User: How does this nanobody sit on its target, a response regulator transcription factor from Eubacteriales?

Target: MRRHILTIGIRGCLLNTLENTAQKEQVQIISQSSMETAEWLLAHRRFAVVICDLELFLQRTPNFLNEIRQQPPYIIVIGNAGTKYDWRVEDDADLFLSYQTPLSKLWAIITSALSSRADD

Starting nanobody: QVQLVQSGGGLVQAGGSLRLSCAASVRNASIIVIGWYRQAPGKQRELVADILGSGEILYADSGKGRFTISRDNAKNTVYLQMNRLKPEDTAVYYCHALYEGRRVSQAWGQGTQVTVSS

Predicted structure:
Amino acid sequence: MRRHILTIGIRGCLLNTLENTAQKEQVQIISQSSMETAEWLLAHRRFAVVICDLELFLQRTPNFLNEIRQQPPYIIVIGNAGTKYDWRVEDDADLFLSYQTPLSKLWAIITSALSSRADD
Amino acid sequence: QVQLVQSGGGLVQAGGSLRLSCAASVRNASIIVIGWYRQAPGKQRELVADILGSGEILYADSGKGRFTISRDNAKNTVYLQMNRLKPEDTAVYYCHALYEGRRVSQAWGQGTQVTVSS
């Protein structure tokens, strides 16, 4: 299985750093700025890991949830400290992190999630 | 599976020291990150220190220079040495692990109260 990562709403230095690290590790990253385009990709393509901005994740639709349930990726949601949300949001993702998470920790999590999803 | 059992904690005067312990029981899993979080009343849970599987250690600013995280691989135990304690360090301290089993998962210790009196 190909090791593909979908990012949704991840921008700036973090996205650049993730893309550079993924290139060195021969991991493909596909980046989207909106939930609508991400839903379309999830309907047409497999991803082992999804990394989504929390504010965009709060805009998730039932259709988005249906797509991820068909072929569930490992879902990491990254947000700013203090962002308020309904507790039920935590049922729809696997891991919540802050944007202050050091890259070494984030990448260690990503590589472990990719290994778990890289099976035949 | 990872289970985390904590020990240590308690009441100490400001300027004092405490050592927290977290024994990990690991079955069919690999630890990605293990460390400590704390939560003071009315505040969000915050990172204190982590050890990555690589051995890299990460400290949050609040305890930097006063707190030391370490690991005893033979006992599969992680320690948090807390020196020069301040009343602001009063919180429930939680051991936490991210681990890879069938998938990446989390485990939390039961929590231990640390109270620093002035």

Model: It lies along a target helix, with CDR1 against Lys105, Ala108, Ile109 and Ser112. CDR2 meets target Pro102 and Ser104, and its Asp50 forms a salt bridge with target Lys105. CDR3 spans the helix and the target's strand residues Tyr74 and Leu95.

All structures and effects here come from prediction, with no binding measurements behind them. Numbering is sequential along each chain, not an antibody scheme. Each candidate is compared with the template, the best design so far.

User: What does E100R do in CDR3?

Model: Glu100 rests on target Ser112 and hydrogen-bonds to Ser116. Predicted binding is essentially unchanged, so the template stays. Arginine keeps the Ser116 bond and reaches target Ser115 instead of Ser112, apparently an even trade.

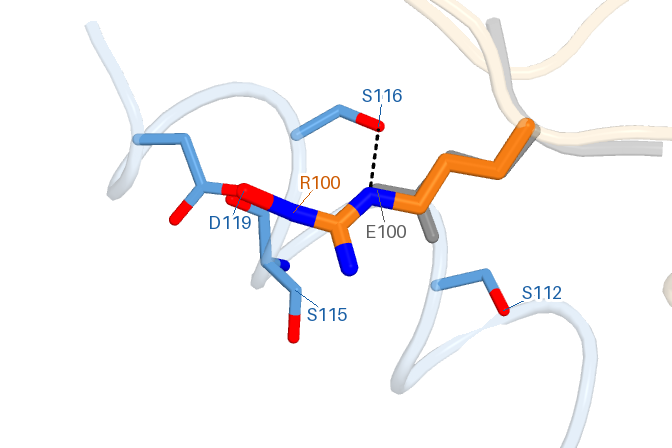
E100R near Ser112, Ser115 and Ser116, with the old side chain gray, the new one orange and target residues blue. Throughout, dashed lines are the polar contacts of just the one model drawn; the text goes by what most predictions agree on, which may be fewer bonds.

User: And L98I, in the same loop?

Model: Leu98 touches target Ile109. This candidate is predicted to bind better and becomes the template. Isoleucine contacts both Ile109 and Leu95, so its earlier branch point may fit this hydrophobic target patch more closely.

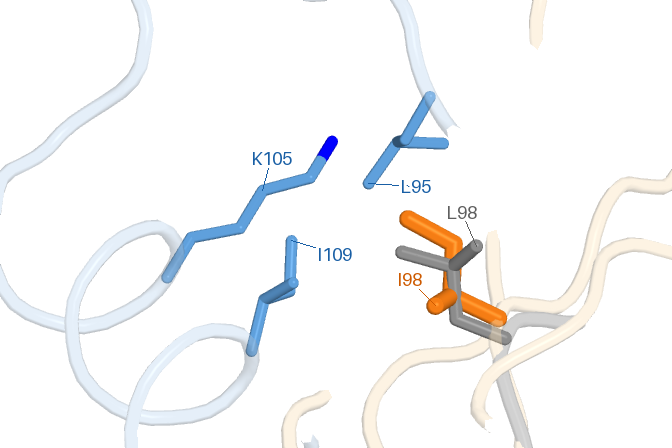
L98I beside target Leu95, Lys105 and Ile109.

User: What about I32Q in CDR1?

Model: Ile32 sits against target Ala108, Ile109 and Ser112. Predicted binding is sharply reduced. Glutamine retains only Ser112, and binder Ile98 loses target Leu95. A polar amide probably suits this largely nonpolar surface poorly.

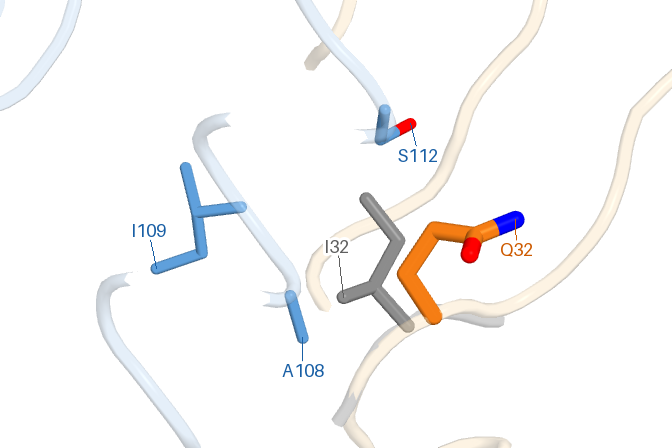
I32Q beside target Ala108, Ile109 and Ser112.

User: How does I98V fare?

Model: Ile98 bridges target Leu95 and Ile109. The calculation strongly disfavors the replacement. Valine branches like isoleucine but only grazes both residues, suggesting that the missing carbon supplies necessary reach.

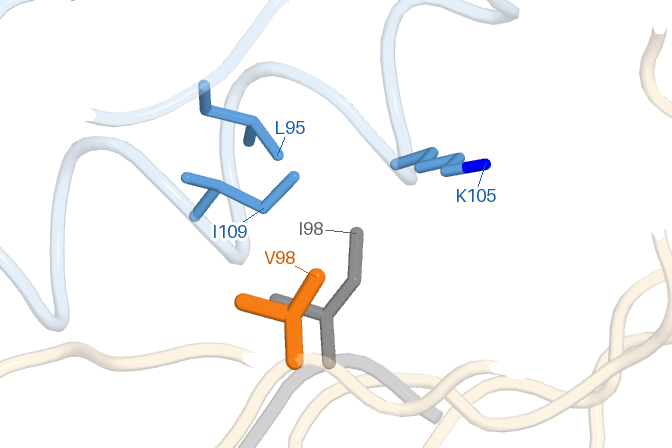
I98V with target Leu95, Lys105 and Ile109.

User: What happens with R102G in CDR3?

Model: Arg102 forms a salt bridge with target Asp120. Predicted binding stays level, and arginine remains. The glycine backbone hydrogen-bonds to target Ser116, while binder Arg103 gains contacts with target Pro73 and Tyr74, perhaps offsetting the lost bridge.

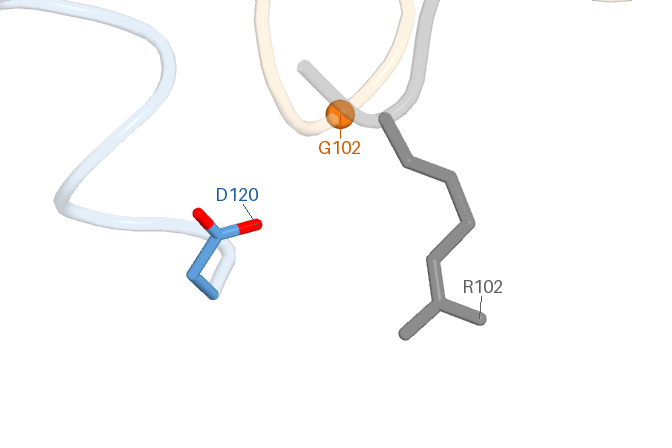
R102G near target Asp120.

User: And I32A?

Model: Ile32 covers Ala108, Ile109 and Ser112 on the target helix. This candidate is predicted to bind far worse. Alanine only brushes Ala108 and Ser112, and binder Ile98 loses target Leu95. A methyl group seems too small to fill the space.

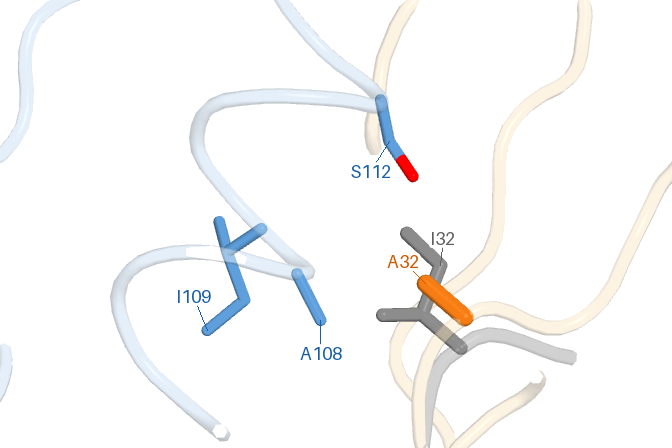
I32A against target Ala108, Ile109 and Ser112.

User: What about I32E?

Model: The template's isoleucine meets those same three target residues. Glutamate is strongly disfavored by the calculation. It keeps only Ser112, and likely pays for placing charge beside a hydrophobic surface.

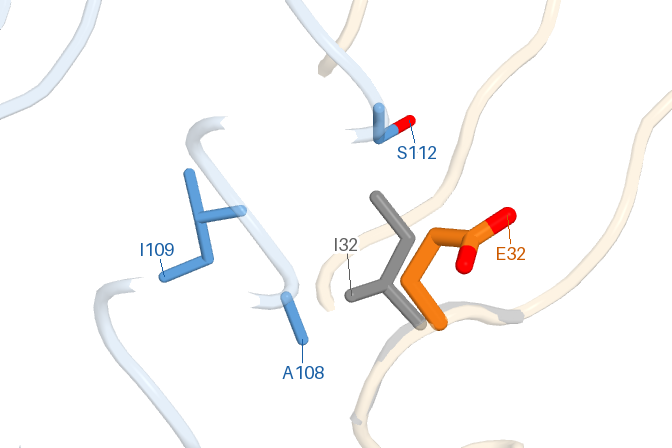
I32E facing target Ala108, Ile109 and Ser112.

User: What does L58H do in CDR2?

Model: Leu58 lies against target Pro102. Predicted binding is improved, and His58 joins Ile98 in the template. Histidine keeps the proline contact and adds a hydrogen bond to target Ser104. That may outweigh losses at target Lys105: a hydrogen bond from binder Tyr37 and packing from binder Asp50.

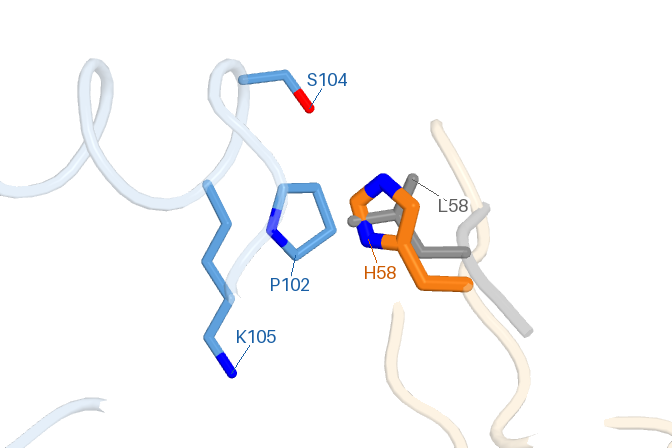
L58H beside target Pro102, Ser104 and Lys105.

User: And L52I nearby?

Model: Leu52 contacts target Ser104 and Lys105. The replacement reduces predicted binding. Isoleucine touches the same residues, so the contacts do not explain the difference.

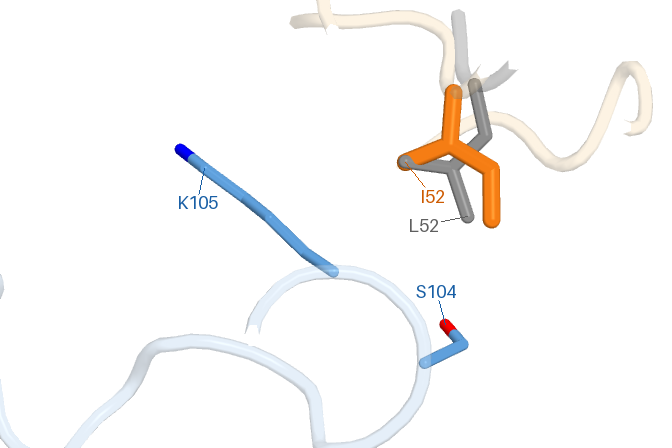
L52I with target Ser104 and Lys105.

User: How does R103T fare in CDR3?

Model: Arg103 makes a salt bridge with target Asp94. The calculation has no clear preference, so the template stands. Threonine merely skims target Tyr74 and Ser116, and binder Glu100 loses its bond to Ser116. The salt bridge appears dispensable.

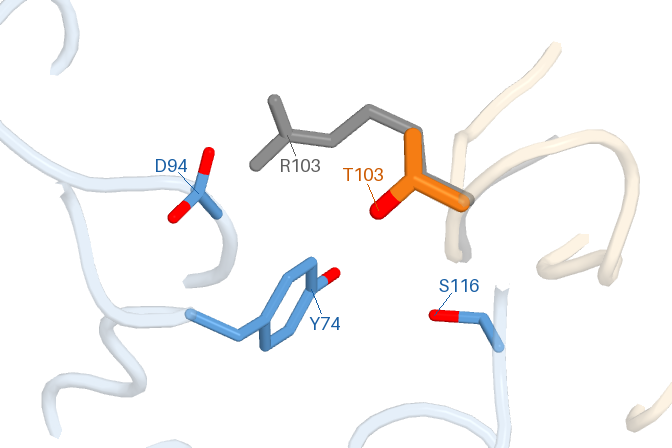
R103T among target Tyr74, Asp94 and Ser116.

User: What about V104L, next along the loop?

Model: Val104 nestles among target Tyr74, Ser112 and Ala113, its backbone hydrogen-bonded to Tyr74. The candidate is predicted to bind worse. Leucine touches target Tyr74, Ile109 and Ala113 but loses that backbone bond. Despite new bonds elsewhere, binder Ile32, His58 and Glu100 also lose contacts, suggesting that the extra bulk shifts the fit.

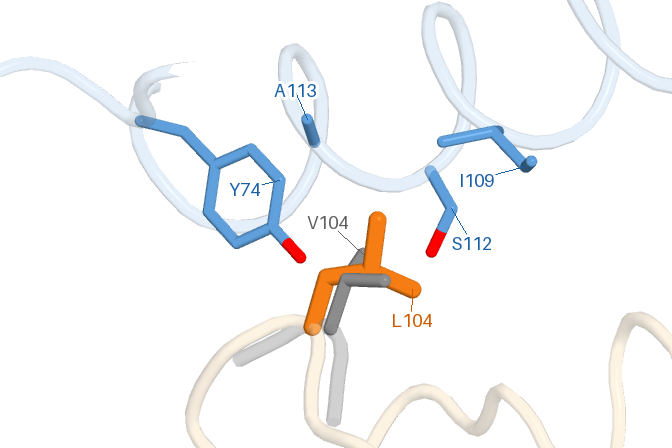
V104L among target Tyr74, Ile109, Ser112 and Ala113.

User: And V104R?

Model: Val104 sits between target Tyr74 and the helix. Predicted binding is reduced. In an altered pose, arginine contacts target Asp91 and Asp94 instead, while binder Glu100 and Gln106 lose contacts. The long, charged side chain probably cannot use valine's niche.

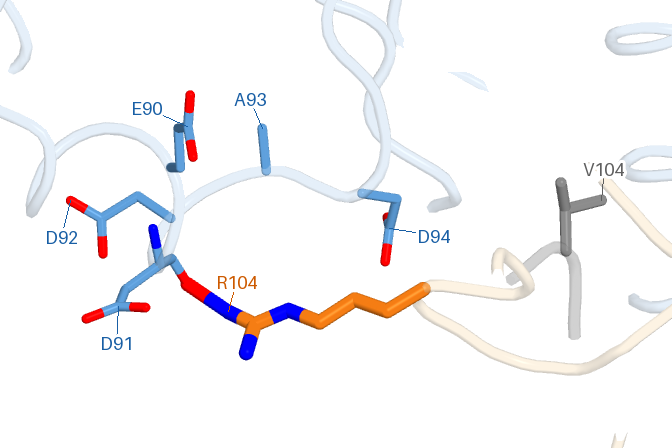
V104R near target Asp91 and Asp94, with the old binder laid onto the new pose.

User: What does H58S do?

Model: His58 leans on target Pro102 and hydrogen-bonds to Ser104. The calculation heavily disfavors this replacement. Serine scarcely reaches Pro102 and lacks the bond, so polarity without sufficient size seems inadequate.

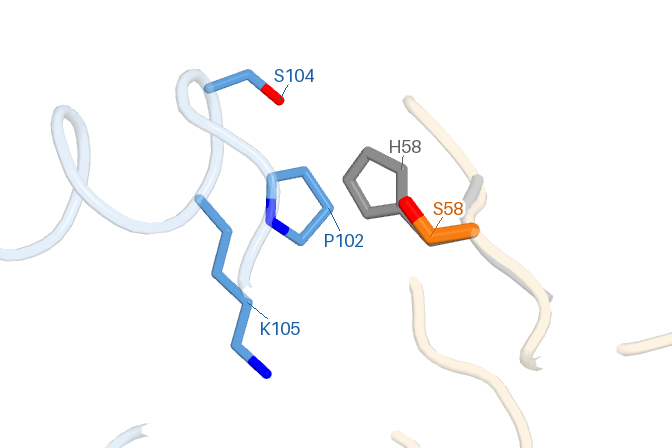
H58S near target Pro102, Ser104 and Lys105.

User: And E56A in CDR2?

Model: Glu56 hydrogen-bonds to target Ser104. Predicted binding is greatly reduced. Alanine has no stable target contact, and binder His58 loses its own bond to Ser104, suggesting that glutamate supports a small polar network.

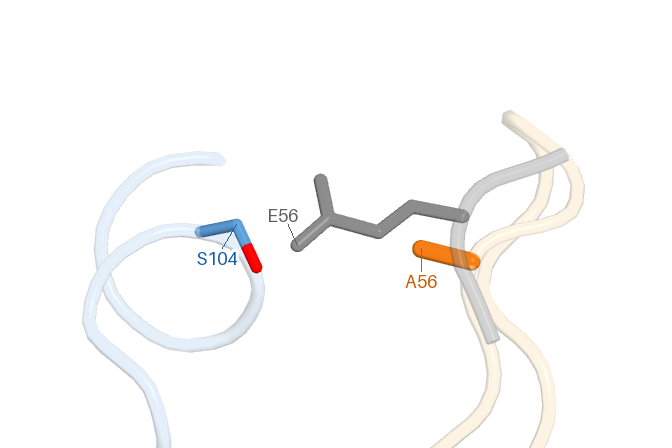
E56A beside target Ser104.

User: How does V104M fare?

Model: Val104 has its backbone bond to target Tyr74 and packs against that residue, Ser112 and Ala113. The candidate is predicted to bind much worse. Methionine keeps the packing and adds target Ile109, but the backbone bond disappears and binder Ile32 loses Ile109. As with leucine, crowding is a plausible cause.

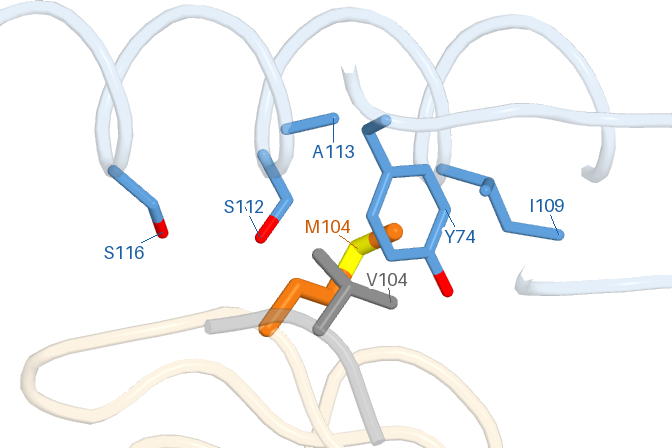
V104M among target Tyr74, Ile109, Ser112 and Ala113.

User: What about R102K?

Model: In the current template, Arg102 only brushes target Ser116. Predicted binding is about the same, and the replacement is not kept. Lysine lightly touches target Ser116 and Arg117, consistent with a peripheral position.

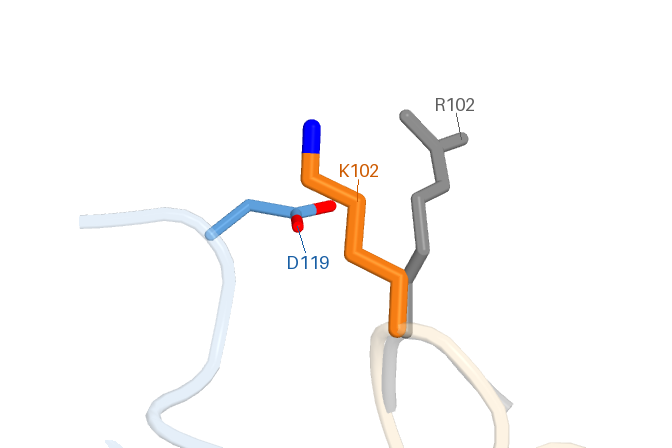
R102K near target Asp119.

User: And E100Q?

Model: Glu100 now hydrogen-bonds to target Ser112 and Ser116 and rests against Ser112. The calculation favors the replacement, which enters the template. Glutamine keeps only the Ser112 packing, so the contacts do not explain the gain. Removing a charge might make this position easier to bury.

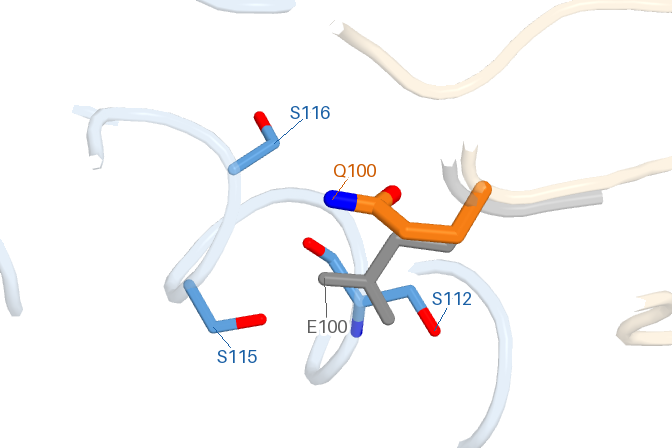
E100Q beside target Ser112, Ser115 and Ser116.

User: Which design is best overall?

Model: The one carrying L98I, L58H and E100Q. It is predicted to bind far better than the start, with a confidently modelled interface.

Its sequence: QVQLVQSGGGLVQAGGSLRLSCAASVRNASIIVIGWYRQAPGKQRELVADILGSGEIHYADSGKGRFTISRDNAKNTVYLQMNRLKPEDTAVYYCHAIYQGRRVSQAWGQGTQVTVSS

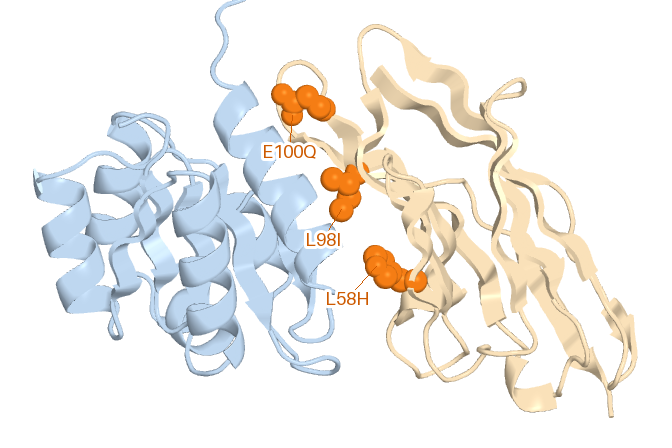
The whole complex, with the target pale blue, the binder pale orange, and binder His58, Ile98 and Gln100 as orange spheres.

User: What does this target want from a binder?

Model: The predictions favor a closely fitted hydrophobic center: binder Ile32 on target Ala108 and Ile109, binder Ile98 across target Leu95 and Ile109, and the binder's compact Val104 with its backbone bonded to target Tyr74.

Around it, they favor binder Glu56 and His58 hydrogen-bonding to target Ser104, leucine over isoleucine at binder position 52, and neutral glutamine at 100. Binder Asp50 retains its salt bridge to target Lys105, though no candidate tests its importance. Binder positions 102 and 103 tolerate the replacements tried.

In the binder, the predictions argue against polar or tiny residues at 32, shorter side chains at 56, 58 and 98, and larger ones at 104.